# Fitting a nanobody to ribosome-binding factor A

The surface covered by the binder consisted mainly of two loops and an adjoining helix, where charged side chains lay among nonpolar ones. It belonged to ribosome-binding factor A from Spirochaetales, and the binder was a nanobody of 118 residues. Every structure and binding outcome described here was computed, and none was measured.

Target sequence: MGEIRLKKVKSLLREEISSMISKKELKDPRIDPLSRISDISLSKDLKYAVVYISFFGAQAICDLTVEALNHSAGFIQGTLGRRLHLRAIPRLTFKSDRSIERGFEMNELLKGL

Starting nanobody: QVQLVESGGGLVQAGGSLRLSCAASGSISRILYTGWYRQAPGKERELVAAIFILSGTTYYADSVKGRFTISRDNAKNTVYLQMNSLKPEDTAVYYCAARLSGRRSEYWGQGTQVTVSS

Folding the sequences together gives this model.
Amino acid sequence: MGEIRLKKVKSLLREEISSMISKKELKDPRIDPLSRISDISLSKDLKYAVVYISFFGAQAICDLTVEALNHSAGFIQGTLGRRLHLRAIPRLTFKSDRSIERGFEMNELLKGL
Amino acid sequence: QVQLVESGGGLVQAGGSLRLSCAASGSISRILYTGWYRQAPGKERELVAAIFILSGTTYYADSVKGRFTISRDNAKNTVYLQMNSLKPEDTAVYYCAARLSGRRSEYWGQGTQVTVSS
């Protein structure tokens, strides 16, 4: 029961946050519309979420996008509150997904896309 | 599509300076960022500096901070890498690359050789 609700909330957050990024609803020009959410870590009480971001390109550029997303976190949370029918929207923290970096990042960055 | 032409490479003594240029043409209004990469023989290509075109936000690798400066001339659609206090370990082929907003891949120049002798 709790696992199903967590998966549903993660799916809603993923969809809506991804839409804001891809549609350029966030005004900071450092945010790449092709940034991808690779994972969301959601607390069991639904109060906190860590959103992991991956990116086609250099990791350092992804880190700059992540900084911009964190500066926008309050705006993103407020927008989610207006768009999603949830009792509360978790506080958001954005992080670079470094787990992919060790396996594939070197090849992706050097080859380009 | 975007075309990039690098220039400004060459041979310089340690402690010297060079300025690399990356002139962009084509669909330049869509460029999200332009970066300078370098690749030394037997080493992997690394990003050394980048600039986001609209915000002016810059990135520098730790190995070049304080010595290299990336900048842009909007009128000429050219991104520069001013390289000061050059060291032999800066010897590499330098490539500029540009990423267009909404595209997966970067456009690359052909590279320019920088050689720093001691």
């Amino acid at each position: 029961m709790g696992e199903i609700r967590l998966k549903k909330v993660k799916s809603l957050l993923r969809e809506e946050i991804s839409s804001m990024i891809s549609k350029k609803e966030l005004k900071d020009p450092r945010i790449d519309p092709l940034s991808r959410i690779s994972d969301i870590s959601l607390s069991k009480d639904l109060k906190y979420a860590v959103v992991y971001i991956s990116f086609f390109g250099a990791q350092a550029i992804c880190d700059l996008t992540v900084e911009a997303l964190n500066h926008s976190a309050g705006f993103i949370q407020g927008t989610l509150g207006r768009r999603l029918h949830l009792r509360a929207i978790p506080r958001l923290t954005f992080k670079s997904d470094r787990s992919i970096e060790r396996g594939f990042e070197m090849n992706e960055l050097l080859k380009g896309l | 599509q975007v075309q990039l032409v690098e220039s400004g490479g060459g041979l310089v003594q340690a402690g010297g300076s060079l300025r690399l240029s990356c002139a962009a043409s084509g669909s330049i209004s869509r460029i999200l960022y332009t970066g300078w990469y370098r690749q030394a023989p037997g080493k992997e290509r690394e990003l050394v500096a980048a600039i986001f075109i609209l915000s002016g936000t810059t990135y520098y690798a730790d190995s070049v901070k304080g010595r290299f400066t990336i900048s842009r001339d909007n009128a000429k659609n050219t991104v520069y890498l001013q390289m000061n206090s050059l060291k032999p370990e800066d010897t590499a082929v330098y490539y500029c690359a540009a990423r267009l907003s909404g595209r997966r891949s970067e456009y690359w120049g052909q590279g320019t050789q920088v050689t720093v002798s001691s």

Residues are numbered sequentially along each chain, without an antibody numbering scheme. On the target, the first loop included P29 to L34, the second ran from F55 to A58, and the helix carried A60, I61 and L64. The nanobody met them chiefly with its three binding loops, CDR1, CDR2 and CDR3. Each variant was made from the running best and compared with it.

## 1. L32→F + F52→I + R99→K

Relative to the starting design, L32→F + F52→I + R99→K was predicted to bind far better. In CDR1, leucine 32 had touched only the target's D32, whereas phenylalanine also reached R30, F55 and I61. In CDR2, isoleucine 52 kept the contacts with target R30 and L64 and added I61. In CDR3, lysine 99 lost arginine's salt bridge to target D32, but kept the hydrogen bond to the backbone of F56 and lay against that residue.

The binder's Y33 also gained contact with target F55 and a hydrogen bond to the backbone of A58. Fuller coverage of nonpolar surface may explain the gain, though no single mutation could be credited. All three were carried forward.

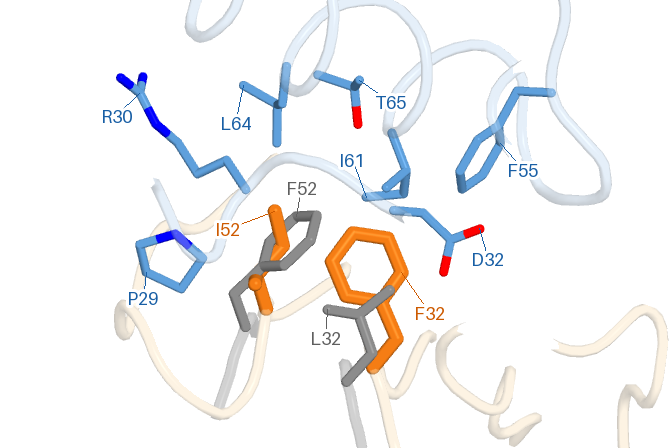
L32→F and F52→I near target R30, D32, F55, I61 and L64, with old side chains in gray, new ones in orange and target residues in blue. These views use one predicted model apiece and draw its polar contacts as dashes; a bond that most other predictions lack is treated as absent in the text.

## 2. Y33→V

Y33→V was likely a large setback for predicted binding. The CDR1 tyrosine had rested against the target's F55, A58 and I61 while hydrogen-bonding to the A58 backbone. With valine, the nanobody could not be placed reliably on the target. Valine is short and has no hydroxyl, so it presumably could not span the gap between loop and helix. Tyrosine was retained.

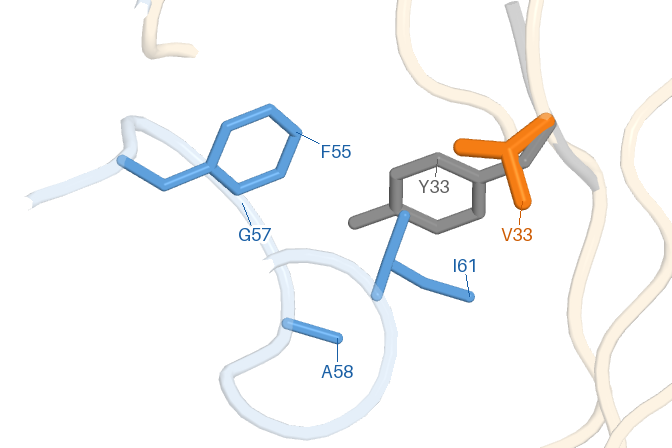
Y33→V laid onto the earlier design's pose, beside target F55, A58 and I61.

## 3. Y33→I

Y33→I was expected to impair binding severely. Isoleucine offered more nonpolar surface than valine, yet again no dependable pose emerged. This suggested that hydrophobicity alone could not replace the tyrosine's flat ring, its reach or its hydrogen bond to target A58. The running best was unchanged.

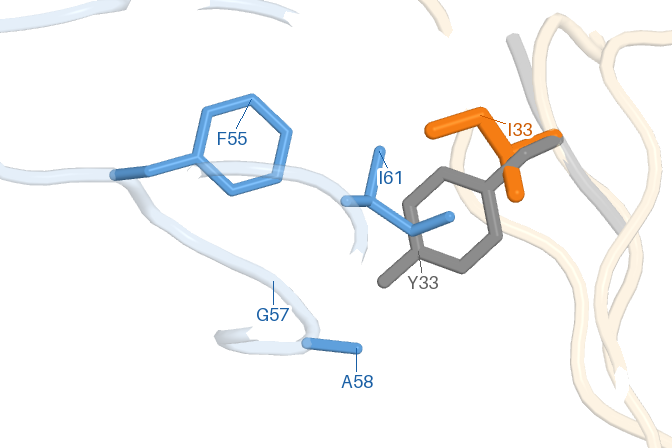
Y33→I laid onto the earlier design's pose, near target F55, G57, A58 and I61.

## 4. F32→W + T57→A

In the predictions, the F32→W + T57→A variant performed far worse than the running best. Tryptophan kept the phenylalanine's contacts and added a hydrogen bond to the backbone of target P29. In CDR2, alanine 57 still touched target R30 but lost threonine's contact with L64.

Elsewhere, the binder's Y33 lost contact with target F55, K99 no longer lay against F56, and G102 lost its backbone hydrogen bond to D32. The larger ring may have displaced its neighbors, although the alanine could also have been responsible. Neither mutation was kept.

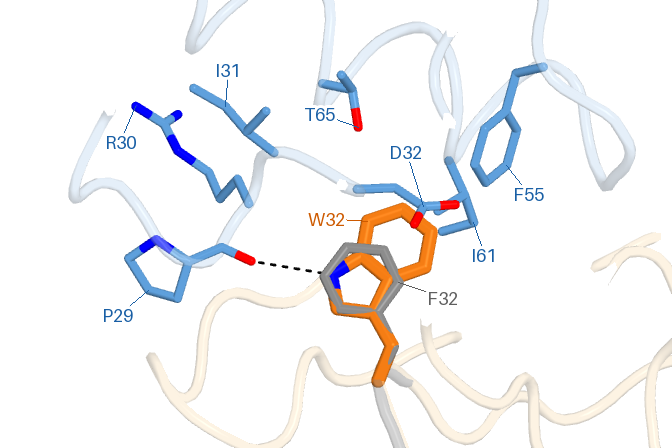
F32→W with the old binder laid onto the new pose, among target P29, R30, D32, F55 and I61.

## 5. Y59→V + L100→K

Predicted binding after Y59→V + L100→K was weaker. Valine 59 in CDR2 preserved the contact with the target's A60 and added L64. In CDR3, leucine 100 had only grazed target D32, and lysine formed no lasting contact despite its complementary charge. The binder's F32 also lost touch with target F55, which may have outweighed the gain on the helix. The pair was dropped.

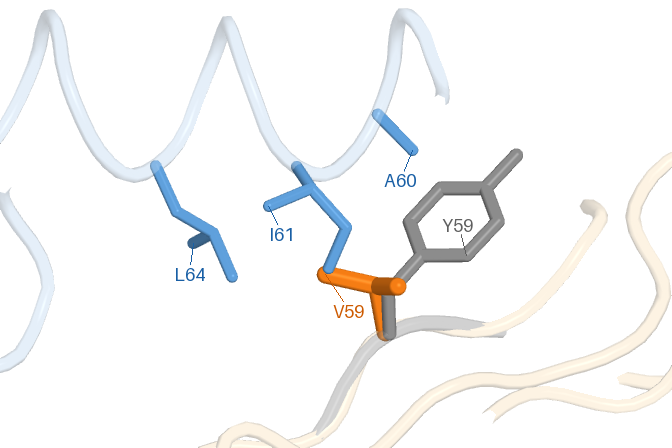
Y59→V with the old binder laid onto the new pose, beside target A60, I61 and L64.

## 6. G102→V

The G102→V form was predicted to perform far worse than the running best. This CDR3 glycine had hydrogen-bonded through its backbone to the target's D32, and the valine variant had no trustworthy pose. A wholly nonpolar branch may have been unwelcome near the aspartate, but the contacts did not establish a cause. The mutation was discarded.

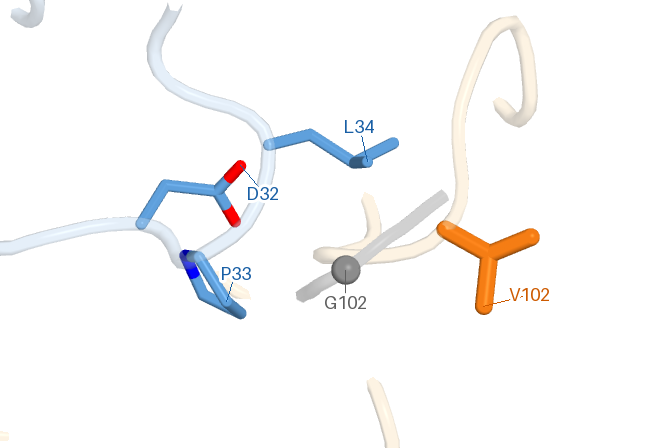
G102→V laid onto the earlier design's pose, near target D32, P33 and L34.

## 7. S55→A

Relative to the running best, S55→A was predicted to bind better. Both serine and alanine at this CDR2 position lay against the target's P29, while the binder's neighboring L54 lost its hold on that proline. The contacts therefore did not explain the gain. One possibility is that a methyl group suited the nonpolar proline ring better than a hydroxyl, which is costly to bury without a partner. A55 was carried forward.

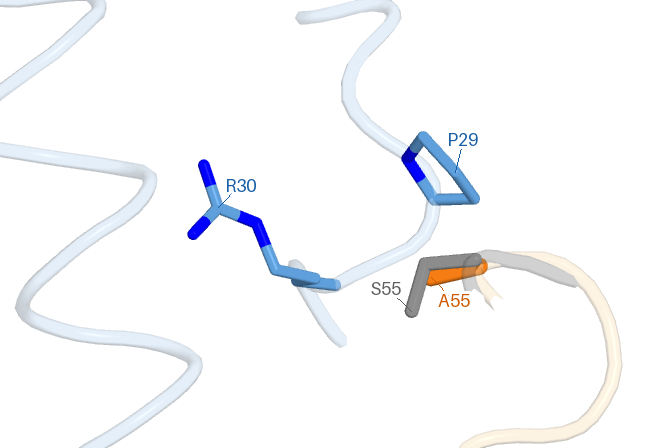
S55→A with the old binder laid onto the new pose, next to target P29 and R30.

## 8. F32→R + G102→F

F32→R + G102→F was likely a major setback for modelled binding. The binder's F32 had been nestled among target R30, I31, D32, F55 and I61, and G102 had supplied its backbone hydrogen bond to D32. The variant could not be positioned with confidence. Arginine brought charge into a largely nonpolar site beside another arginine, while phenylalanine added considerable bulk to CDR3. Either could have been disruptive, and neither was kept.

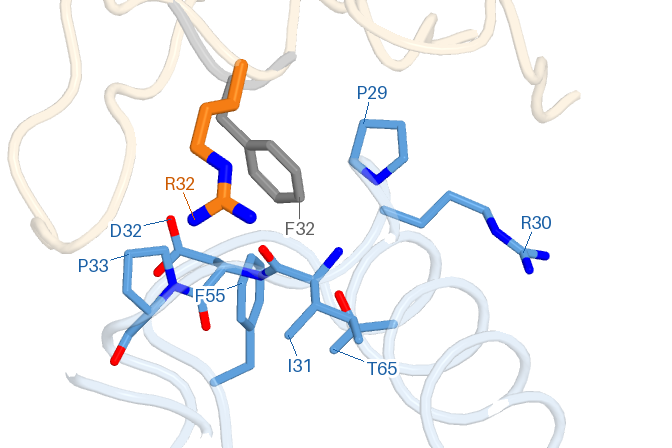
F32→R laid onto the earlier design's pose, among target R30, I31, D32 and F55.

## 9. R104→P

R104→P made little difference to predicted binding. Proline at this CDR3 position touched the target's F56, just as arginine had. The contact apparently needed only some hydrocarbon surface, without a long side chain or a positive charge. The running best kept R104.

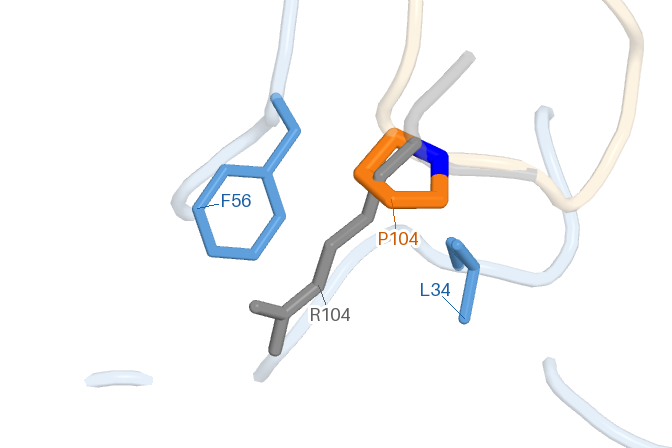
R104→P beside target L34 and F56.

## 10. F32→L + T57→I

Against the target, the modelled F32→L + T57→I variant performed much worse than the running best. Leucine 32 touched only the target's D32, giving up R30, I31, F55 and I61. Isoleucine 57 kept target R30 but lost L64. The binder's K99 gained a salt bridge to target D32, which evidently did not compensate. The lost aromatic contacts were a plausible cause, though the two mutations were not separated. Both were dropped.

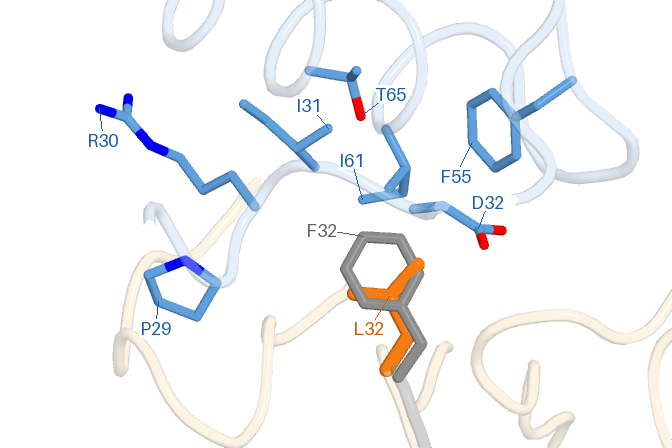
F32→L near target R30, I31, D32, F55 and I61.

## 11. K99→W + S101→H

Binding after K99→W + S101→H was expected to be much weaker. The binder's K99 had lain along target F56 and hydrogen-bonded to its backbone, while S101 had only brushed D32 and P33. With both replaced, no reliable complex was obtained. Two rigid rings may have crowded CDR3, and tryptophan lacked lysine's flexible, charged tip. The running best stood.

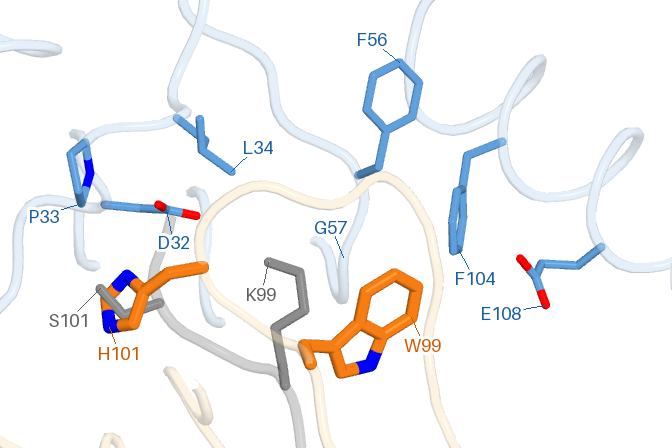
K99→W and S101→H near target D32, P33, L34, F56 and G57.

## 12. R104→Y

The R104→Y form was computed to bind worse than the running best. Tyrosine kept the contact with the target's F56 and added L34, and the binder's K99 formed a salt bridge with target D32. These apparent gains left the decline unexplained, a reminder that more contact need not mean a better fit. Arginine was retained.

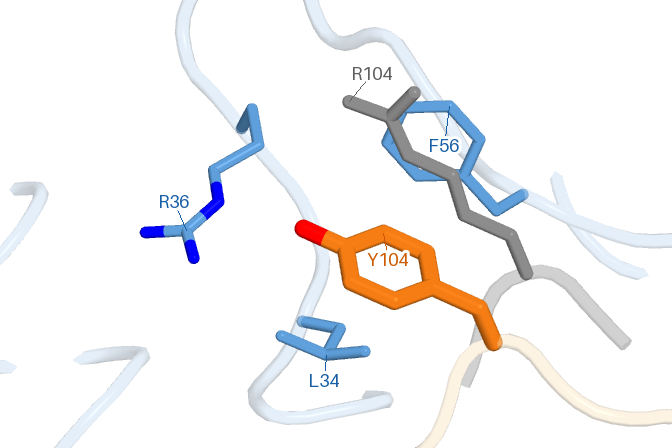
R104→Y beside target L34, R36 and F56.

## 13. L54→R + G102→T

Relative to the running best, L54→R + G102→T was predicted to bind better. Arginine 54 in CDR2, like leucine, only skimmed the target's P29. Threonine 102 gave up glycine's backbone hydrogen bond to target D32 and lightly touched L34. The gains appeared elsewhere in CDR3: K99 formed a salt bridge with target D32 and reached F55, and S101 settled against P33.

The loop may have shifted into a better position, although neither mutation was tested alone. Threonine resembles valine in shape, so the earlier result at binder position 102 could not simply have meant that only glycine fitted; a hydroxyl may suit this site better than a methyl. Both mutations were carried forward.

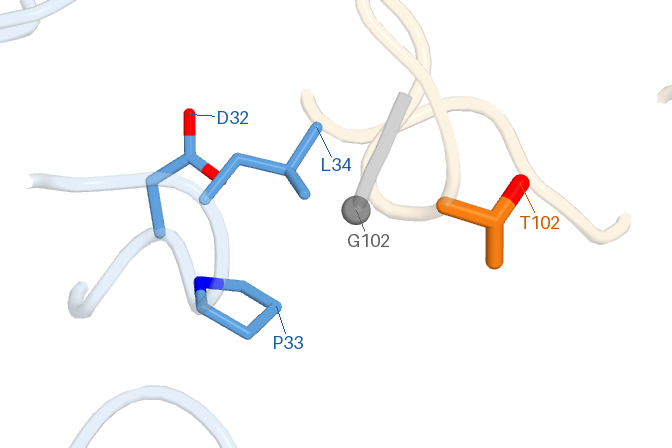
G102→T near target D32, P33 and L34.

## 14. F32→L + I52→F

F32→L + I52→F, which restored two starting residues, was likely a large setback for computed binding. Leucine 32 again touched only the target's D32, losing R30, I31 and F55. Phenylalanine 52 met the same target residues as isoleucine: R30, I61 and L64. The binder's Y33 lost its contacts with target F55 and A58, including the hydrogen bond. F32 and I52 may therefore have helped to seat the tyrosine, and both were retained.

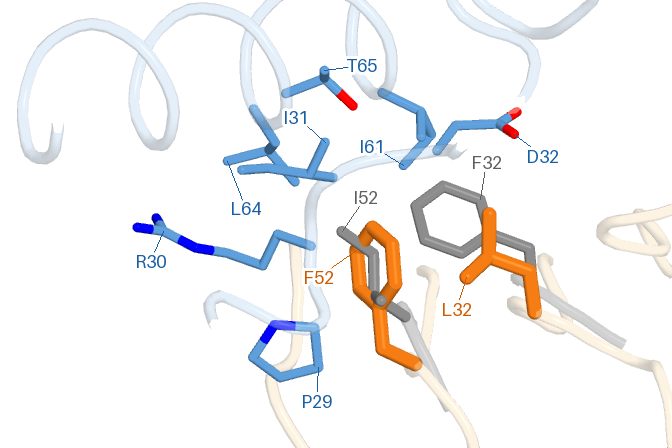
F32→L and I52→F among target R30, I31, D32, I61 and L64.

## 15. K99→V

K99→V was expected to impair binding. Lysine had linked both target loops, forming a salt bridge with D32, lying along F55, F56 and G57, and hydrogen-bonding to the F56 backbone. Valine kept only a nonpolar contact with F56, and the binder's Y33 no longer rested as closely against target A58. This single mutation suggested that the site rewarded length combined with a positive, hydrogen-bonding tip. Lysine stayed.

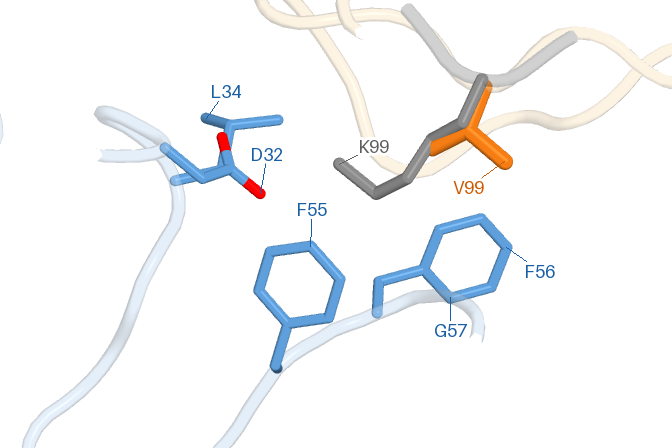
K99→V near target D32, F55, F56 and G57.

## 16. T34→V + R104→P

In the predictions, the T34→V + R104→P variant performed about on par with the running best. Neither residue at CDR1 position 34 made steady contact with the target. Proline 104 preserved the contact with target F56 and removed a positive charge from near target R36. The lack of benefit suggested that any repulsion there was mild. The pair was not adopted.

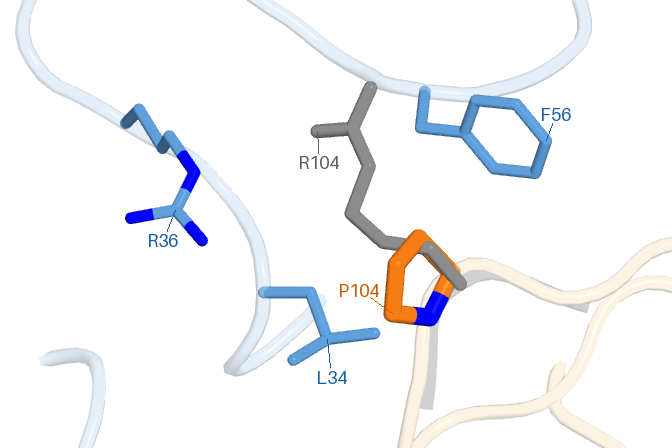
R104→P near target L34, R36 and F56.

## 17. Y33→N + S101→D

Predicted binding after Y33→N + S101→D was far weaker. Asparagine 33 reached only the target's I61, losing F55, A58 and the backbone hydrogen bond, and the binder's F32 also lost target F55. Aspartate 101 stayed against target P33 and gained a salt bridge with K24. Given the earlier single mutations at binder position 33, the missing tyrosine was the likelier cause of the decline. Neither mutation was kept.

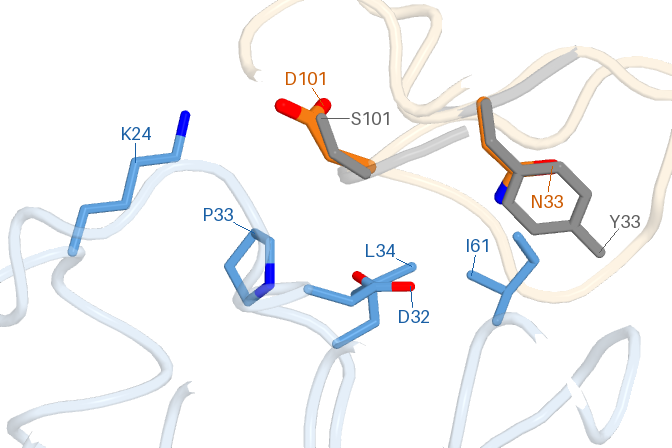
Y33→N and S101→D with the old binder laid onto the new pose, near target K24, P33 and I61.

## 18. S101→R + R104→P

The S101→R + R104→P form was predicted to perform roughly on a par with the running best. Arginine 101 kept the contact with the target's P33 but placed a positive charge near K24. Proline 104 again touched target F56 and removed the charge near R36, while the binder's K99 lost its hydrogen bond to the F56 backbone. These changes were either small or offsetting, and the running best was unchanged.

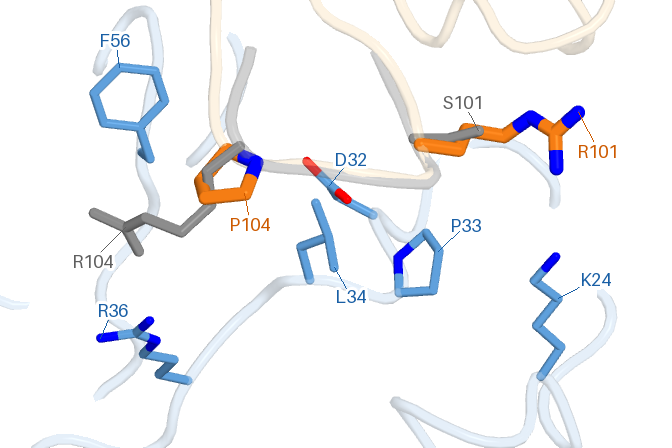
S101→R and R104→P near target K24, P33, R36 and F56.

## The best design and the target's preferences

The best design overall was variant 13, which carried L32→F + F52→I + L54→R + S55→A + R99→K + G102→T. It had a confidently modelled interface and was predicted to bind far better than the starting nanobody.

Final nanobody: QVQLVESGGGLVQAGGSLRLSCAASGSISRIFYTGWYRQAPGKERELVAAIIIRAGTTYYADSVKGRFTISRDNAKNTVYLQMNSLKPEDTAVYYCAAKLSTRRSEYWGQGTQVTVSS

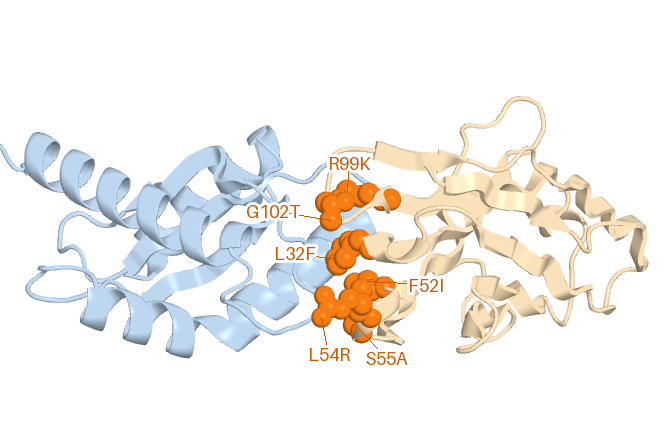
The whole final complex, with the target in pale blue, the binder in pale orange and side chains that differ from the start as orange spheres.

The predictions favored two neighboring aromatic residues in the binder's CDR1. Tyrosine at 33 had the clearest support, spanning the target's F55, A58 and I61 and hydrogen-bonding to the A58 backbone. Phenylalanine at 32 covered target R30, I31, D32 and F55, although it was always changed alongside another position. In CDR2, the favored designs had isoleucine at 52 against target R30, I61 and L64, and alanine at 55 against P29, with T57 and Y59 contacting the helix. In CDR3, they had a long, flexible, positive lysine at 99, between target D32 and the F56 backbone.

The binder's other positions allowed some choice: 104 accepted arginine or proline, and paired mutations were tolerated with arginine at 54 or 101 and threonine at 102. The predictions argued against smaller side chains at 33, valine at 99 or 102, and tyrosine at 104, and less directly against replacing F32 or putting bulky rings at 99, 101 and 102. Above all, they disfavored gaining a salt bridge or hydrogen bond at the expense of the aromatic contacts around the target's F55.